Q: An arginine in a loop of the target, a probable thioredoxin from Archaeoglobus fulgidus, sits at the centre of this site. How does the starting antibody Fv meet it?

Target: MVMMKLFTSPTCPYCPKAEKVVSKVAKEEGVLAINLPVNTDEGLKEALKFGIRGVPALVINDKYLILGVPDEGELRQLIRKLKGGEEYGAS

Starting Fv: VH: QVQLVQSGAEVKKPGASVKVSCKASGYTFTGYLINWVRQAPGQGLEWMGEIMPRLDYTYYDEKFQGRVTMTRDTSISTAYMELSRLRSDDTAVYYCARTPFLVYEPGGYWGQGTTVTVSS VL: DIQMTQSPSFLSASVGDRVTITCRASQSINDYLAWYQQKPEKAPKRLIYKADSLESGVPSRFSGSGSGTEFTLTISSLQPEDFATYYCQQNLGRTATFGQGTKLEIK

Co-folded model of the target and the binder:
Amino acid sequence: MVMMKLFTSPTCPYCPKAEKVVSKVAKEEGVLAINLPVNTDEGLKEALKFGIRGVPALVINDKYLILGVPDEGELRQLIRKLKGGEEYGAS
Amino acid sequence: QVQLVQSGAEVKKPGASVKVSCKASGYTFTGYLINWVRQAPGQGLEWMGEIMPRLDYTYYDEKFQGRVTMTRDTSISTAYMELSRLRSDDTAVYYCARTPFLVYEPGGYWGQGTTVTVSS
Amino acid sequence: DIQMTQSPSFLSASVGDRVTITCRASQSINDYLAWYQQKPEKAPKRLIYKADSLESGVPSRFSGSGSGTEFTLTISSLQPEDFATYYCQQNLGRTATFGQGTKLEIK
Repeated sequence: MVMMKLFTSPTCPYCPKAEKVVSKVAKEEGVLAINLPVNTDEGLKEALKFGIRGVPALVINDKYLILGVPDEGELRQLIRKLKGGEEYGAS
Repeated sequence: QVQLVQSGAEVKKPGASVKVSCKASGYTFTGYLINWVRQAPGQGLEWMGEIMPRLDYTYYDEKFQGRVTMTRDTSISTAYMELSRLRSDDTAVYYCARTPFLVYEPGGYWGQGTTVTVSS
Repeated sequence: DIQMTQSPSFLSASVGDRVTITCRASQSINDYLAWYQQKPEKAPKRLIYKADSLESGVPSRFSGSGSGTEFTLTISSLQPEDFATYYCQQNLGRTATFGQGTKLEIK
């Protein structure tokens, strides 16, 4: 199972673009995505858990961190690999 | 206006503990991280740890793990840092600082500092 | 922990000079870097956040640049009130480590 957690804030100018990319890839690939605004207790707690201090930021399967707006093509390929049970290279 | 007012200077013997307070005003206390930073005489700044008053969240530098405890009392908008088993090289000025959660937001406010002297 | 190394540790300059202070991270920190100024007997003051963004009220003669592992603070025309110690700080890691500082003195 693949889960995407997108961290955002209400004042973040690039967060709407990240939301569109993540939503599109999640729909295309049939995987879960949730938005975690860091101005909420849940979003803040999750961001602190992963050491996130900047948004947008994307965490996939509680393991893979992407800072900034994800590239749609690269994200799609990563999601497909994870759906196939492959591990993405550590970074 | 945002203000952080720290407790007064302390003189301690080795082996004792010290608890420094940091009273916040002029903002919603629970909405921002409080950092603790110290500076030994003639030395640089040393980050000790942080607390998020809205949550039960703390994180300490490895150097201080096991000797430092950071707490808060939200009813009086006050953060605390307690350092135990004091050594002479813990002699320093201790600062509290409010920082935005997101690193690219402006704003940063510092307390006036609390001098802690550890001597026999 | 991410180590931050500043250079030079000490700098002597005259009013009107252009001054550059460098900070190096032991690993990439993207642009998660701040610059602080500290005058004797005072708390530090943040000048720059996100590598190149000025805090409100900081004079425009201060500028920051860099990303990844190499960062600079530049003072374009040094003023008497700029003699201080300067620190960089990384904010990417869980521990927000400072550089060792650069003391800027009047020549």

A: Every structure and binding verdict here comes from computation, not experiment. HC and LC mark the antibody's heavy and light chains, each numbered sequentially. That arginine, target R53, forms a salt bridge with HC E50 and a backbone hydrogen bond with HC V103. CDR-H3 also covers the target loop through G54 and V55, while CDR-H2 and HC F101 lie against the target helix carrying L44 and L48. The best design so far serves as each trial's template.

Q: Would ordering HC E50W give me a better binder than I have now?

A: No, it is predicted to be worse. The tryptophan rests against target L48, but the salt bridge to target R53 is gone. Extra hydrophobic contact apparently cannot repay the loss of the arginine's charge partner. The template stays.

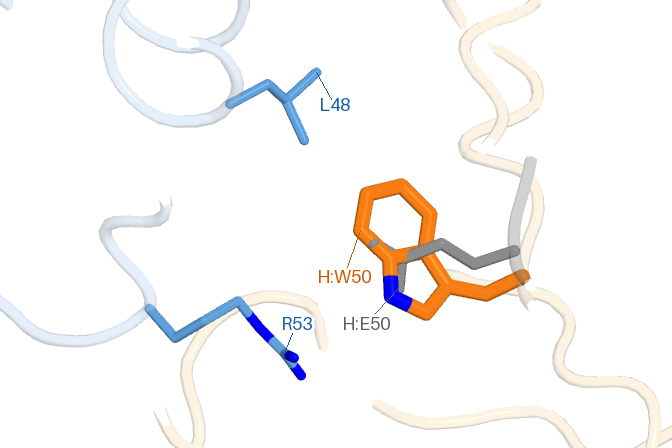
HC E50W with target L48 and R53, the old side chain in gray, the new in orange and target residues in blue. In every panel, a dashed line is a polar contact in that particular model; the text follows the consensus of the predictions, so the two can differ.

Q: What's the likely effect of LC N91W?

A: A predicted loss in binding. In CDR-L3, the asparagine only grazes target R53, whereas tryptophan presses against it. However, HC V103 stops packing against that arginine, and HC M52 loses target L48. The large ring may unsettle the surrounding fit, and it is not kept.

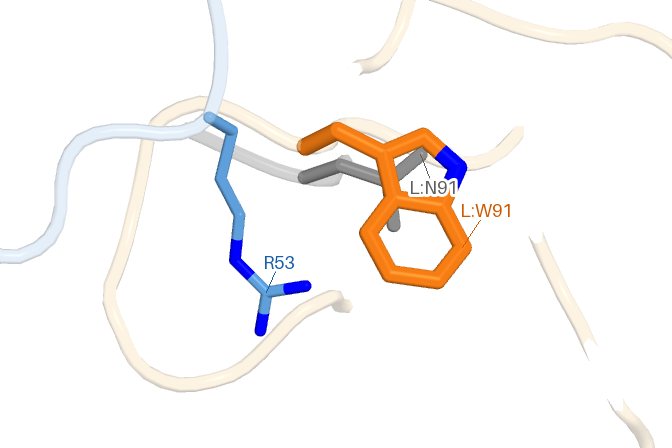
LC N91W beside target R53.

Q: Characterise the binding outcome of HC R54K/LC N30I.

A: Slightly improved binding, as modelled, so both replacements enter the template. In CDR-H2, lysine keeps the arginine's salt bridge to target D41 and adds packing against it. LC residue 30, in CDR-L1, only brushes target L67 before and after, and LC Y32 loses target G54. Neither replacement can be credited separately.

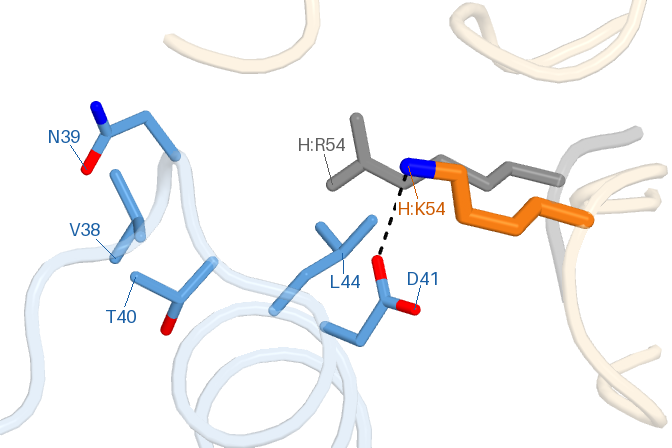
HC R54K with target V38, N39, T40, D41 and L44.

Q: What is the expected affinity change for the HC V103S variant?

A: A slight predicted decrease, so the template keeps valine. The backbone hydrogen bond to target R53 survives, but both this position and LC Y32 stop packing against the arginine. New contacts to it from HC L33 and HC Y57 seem not quite to compensate.

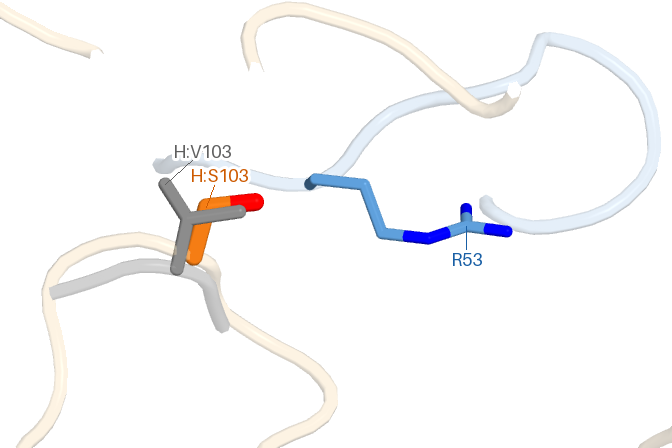
HC V103S beside target R53.

Q: What's the binding outcome of LC R94T?

A: A computed reduction. This CDR-L3 arginine lies against target G51, which the shorter threonine scarcely reaches. HC Y104 also loses its hydrogen bond to the target V55 backbone. The long side chain may help seat the loop, and it stays.

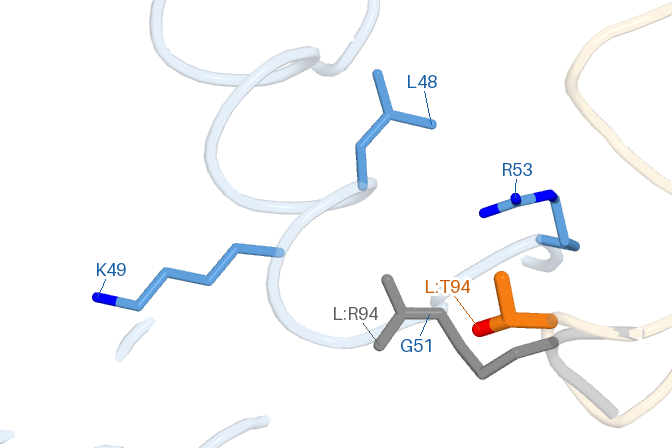
LC R94T with target L48, K49, G51 and R53.

Q: Any binding benefit from HC K54H/V103D?

A: None. The pair is a predicted liability and is dropped. Histidine, shorter and mostly neutral, gives up the salt bridge to target D41. Aspartate keeps the backbone bond to target R53 but loses valine's packing and forms no salt bridge, despite its charge. HC Y104's bond to target V55 goes too. Either replacement could be responsible.

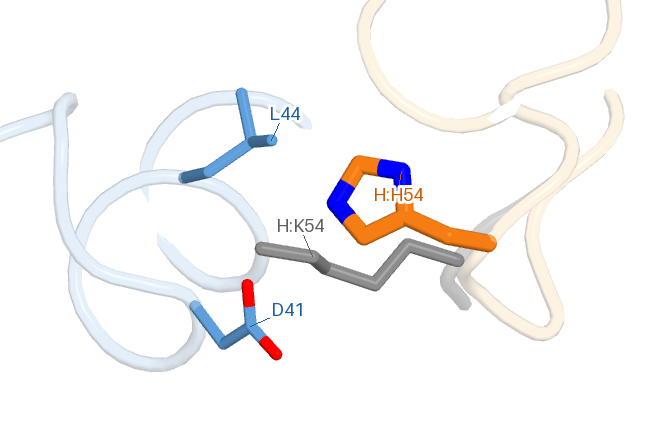
HC K54H with target D41 and L44.

Q: Would HC K54R/L102Q give me a better binder than the template?

A: No, a far worse one by prediction. Arginine still pairs with target D41. In CDR-H3, however, leucine's packing against target V38, R53, G54 and V55 gives way to glutamine hydrogen bonds with target S9 and T11. The antibody shifts, losing its bonds to the backbone of target R53 and V55. Plausibly the polar side chain draws CDR-H3 off that loop, though this trial does not isolate it. Neither replacement is kept.

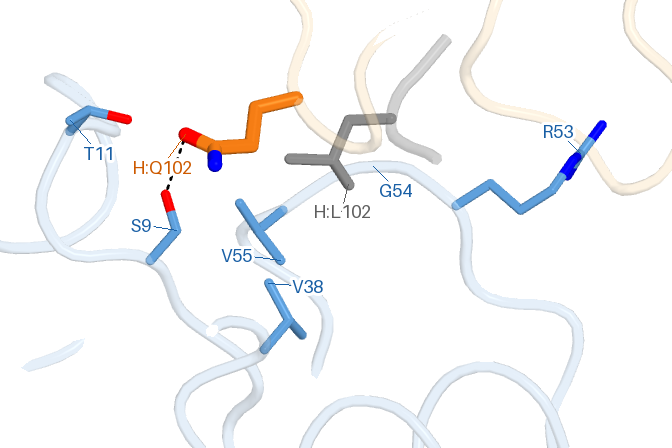
HC L102Q with target S9, T11, V38, R53, G54 and V55.

Q: What's the likely effect of HC V103S/HC G108V/LC N91I?

A: A predicted gain in binding, and all three join the template. Serine keeps the backbone bond to target R53 and trades valine's packing for a second hydrogen bond to that backbone. HC residue 108 has no stable target contact in either form, and LC residue 91 still only skims the arginine. Serine alone fares slightly worse, so its companions seem to matter, but their contacts do not show how.

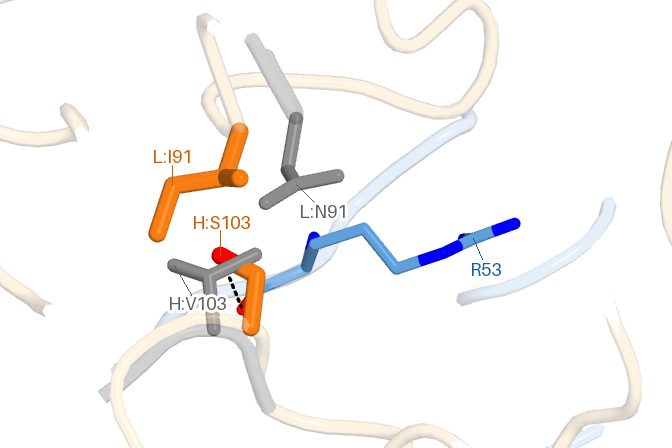
HC V103S and LC N91I around target R53.

Q: How would you characterise the outcome of LC A96L?

A: Slightly improved binding in the prediction, and leucine is carried forward. Alanine makes no lasting contact, while leucine reaches from CDR-L3 to target R53. HC S103 and LC Y32 also gain packing against the arginine, and the LC G93 backbone hydrogen-bonds to it, although HC L33 and HC F101 lose contact with it. Leucine probably fills spare room beside that long side chain.

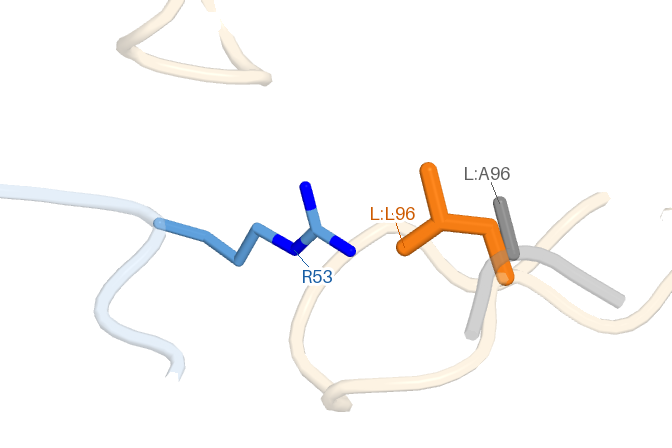
LC A96L beside target R53.

Q: What affinity change is expected for HC F101L/HC Y104K/LC R94D?

A: None to speak of is predicted, so the template stands. Leucine retains phenylalanine's contacts with target V38, L44 and L48 but misses A47. Lysine loses tyrosine's hold on target G54 and V55. Aspartate loses the packing on target G51 and the hydrogen bonds that LC R94 now makes to the backbone of target L48 and K49. HC L102 regains target V38, but the contacts do not explain why so many losses are tolerated.

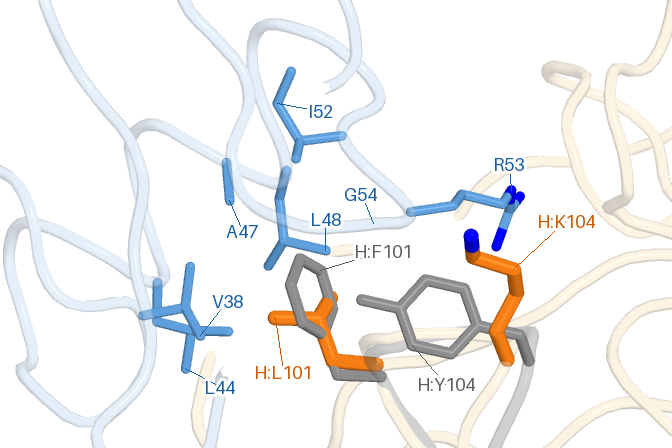
HC F101L and HC Y104K with target V38, L44, A47, L48, I52, R53 and G54.

Q: What's the binding outcome of LC I30F?

A: No meaningful computed shift. Isoleucine sits against target L67 in the current template, and phenylalanine does the same. The larger ring finds no further partner, so it seems to add nothing. Isoleucine stays.

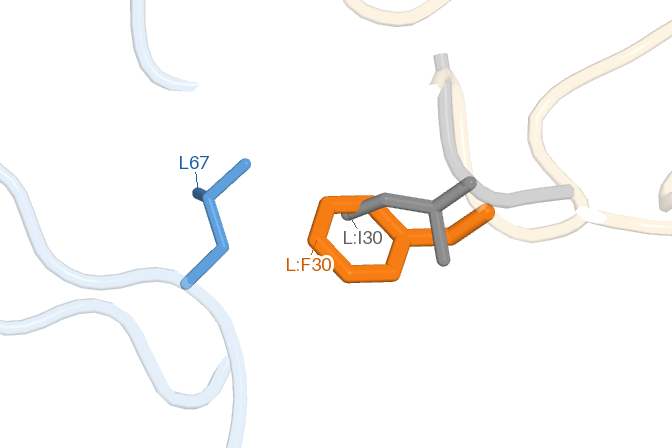
LC I30F beside target L67.

Q: Any binding benefit from HC K54M/HC L102D/LC L96Y?

A: None. The set is a large predicted liability and is discarded. Uncharged methionine cannot keep the salt bridge to target D41. Aspartate hardly meets target G54 and V55, where leucine fits closely, and HC Y104 loses both as well. Tyrosine keeps contact with target R53 and adds a hydrogen bond. Removing a charge pair and putting a charge in a nonpolar spot may both contribute.

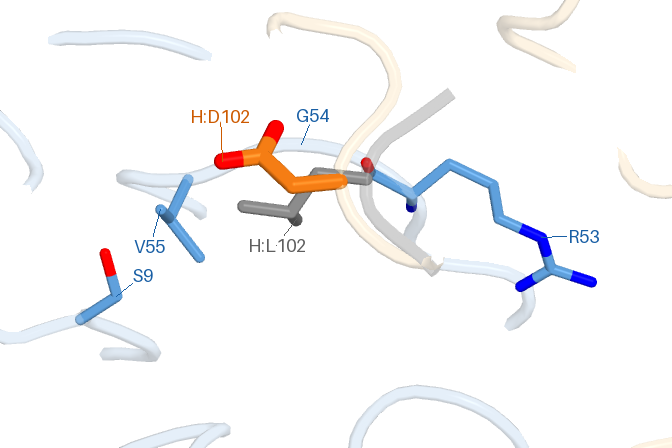
HC L102D with target S9, R53, G54 and V55.

Q: Would ordering HC L102Q/LC I91E/LC L96P give me a better binder?

A: No, it is modelled as far worse, and the template is unchanged. Glutamine again leaves target G54 and V55 and bonds to target S9, with HC Y104 following. Glutamate forms no salt bridge with target R53, while proline keeps contact there. Blame cannot be divided, but each large loss so far includes a polar replacement of HC L102, suggesting a need for hydrophobic packing.

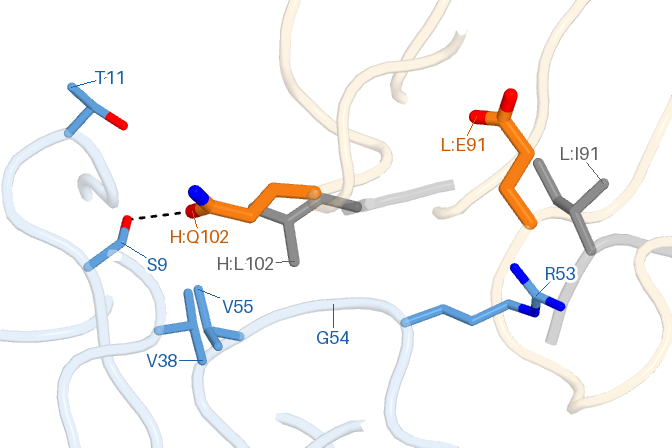
HC L102Q and LC I91E with target S9, T11, V38, R53, G54 and V55.

Q: What's the likely effect of LC R94D alone?

A: A predicted loss in binding, so arginine stays. The position's backbone still bonds to target R53, but contacts with target L48, K49 and G51 vanish. Aspartate is short and cannot donate side-chain hydrogen bonds to backbone carbonyls. Lost reach would also fit the threonine result. In the earlier triple, the HC replacements apparently offset this cost.

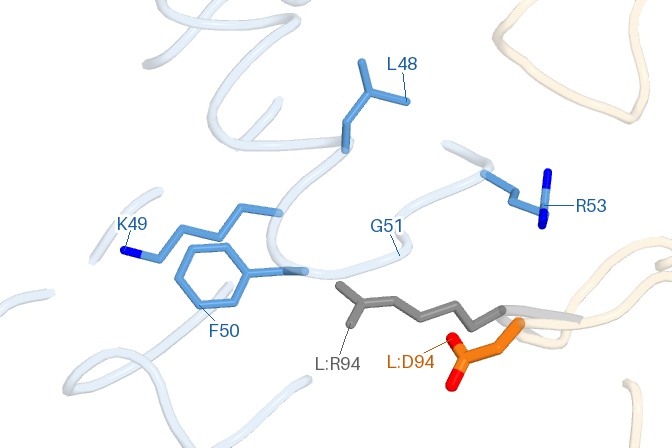
LC R94D with target L48, K49, F50, G51 and R53.

Q: Characterise the binding outcome of LC Y32T.

A: Impaired binding, as computed, so it is not adopted. The CDR-L1 tyrosine covers target R53 and G54, whereas threonine makes no stable contact. LC I30 and LC L92 also lose target L67, suggesting that the ring supports neighbouring contacts.

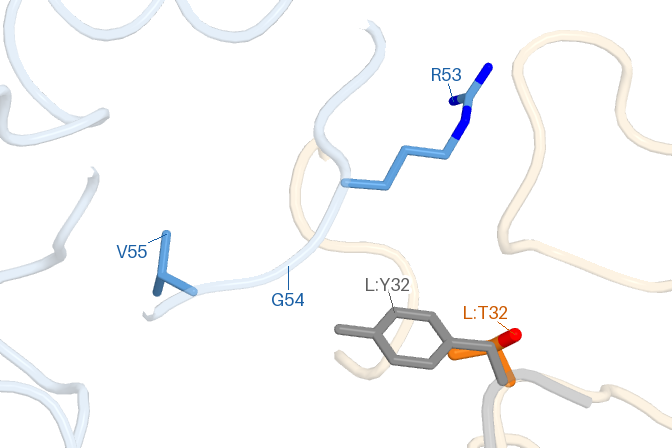
LC Y32T with target R53, G54 and V55.

Q: Which design comes out best?

A: The one carrying HC R54K/V103S/G108V and LC N30I/N91I/A96L. It is predicted to bind far better than the start, with a confidently modelled interface.

Its sequence: VH: QVQLVQSGAEVKKPGASVKVSCKASGYTFTGYLINWVRQAPGQGLEWMGEIMPKLDYTYYDEKFQGRVTMTRDTSISTAYMELSRLRSDDTAVYYCARTPFLSYEPGVYWGQGTTVTVSS VL: DIQMTQSPSFLSASVGDRVTITCRASQSIIDYLAWYQQKPEKAPKRLIYKADSLESGVPSRFSGSGSGTEFTLTISSLQPEDFATYYCQQILGRTLTFGQGTKLEIK

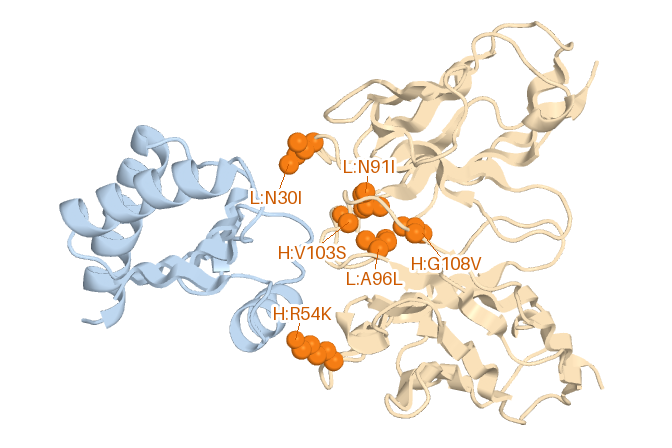
The final complex, with the target pale blue, the binder pale orange and side chains that differ from the start as orange spheres.

Q: What does this target want from a binder?

A: The predictions favor surrounding target R53 with an acid at HC 50, a backbone hydrogen bond from HC 103, an aromatic ring at LC 32 and leucine at LC 96. Serine at HC 103 is favored in combination with HC V108 and LC I91. Along the target helix, they favor a positive charge at HC 54, hydrophobic cover from HC 52, 55, 57 and 101, and arginine's reach at LC 94. At target G54 and V55, they favor hydrophobic leucine at HC 102. They disfavor tryptophan at HC 50 or LC 91, shortening LC 32 or LC 94 alone and, most strongly, combinations that make HC 102 polar or charged.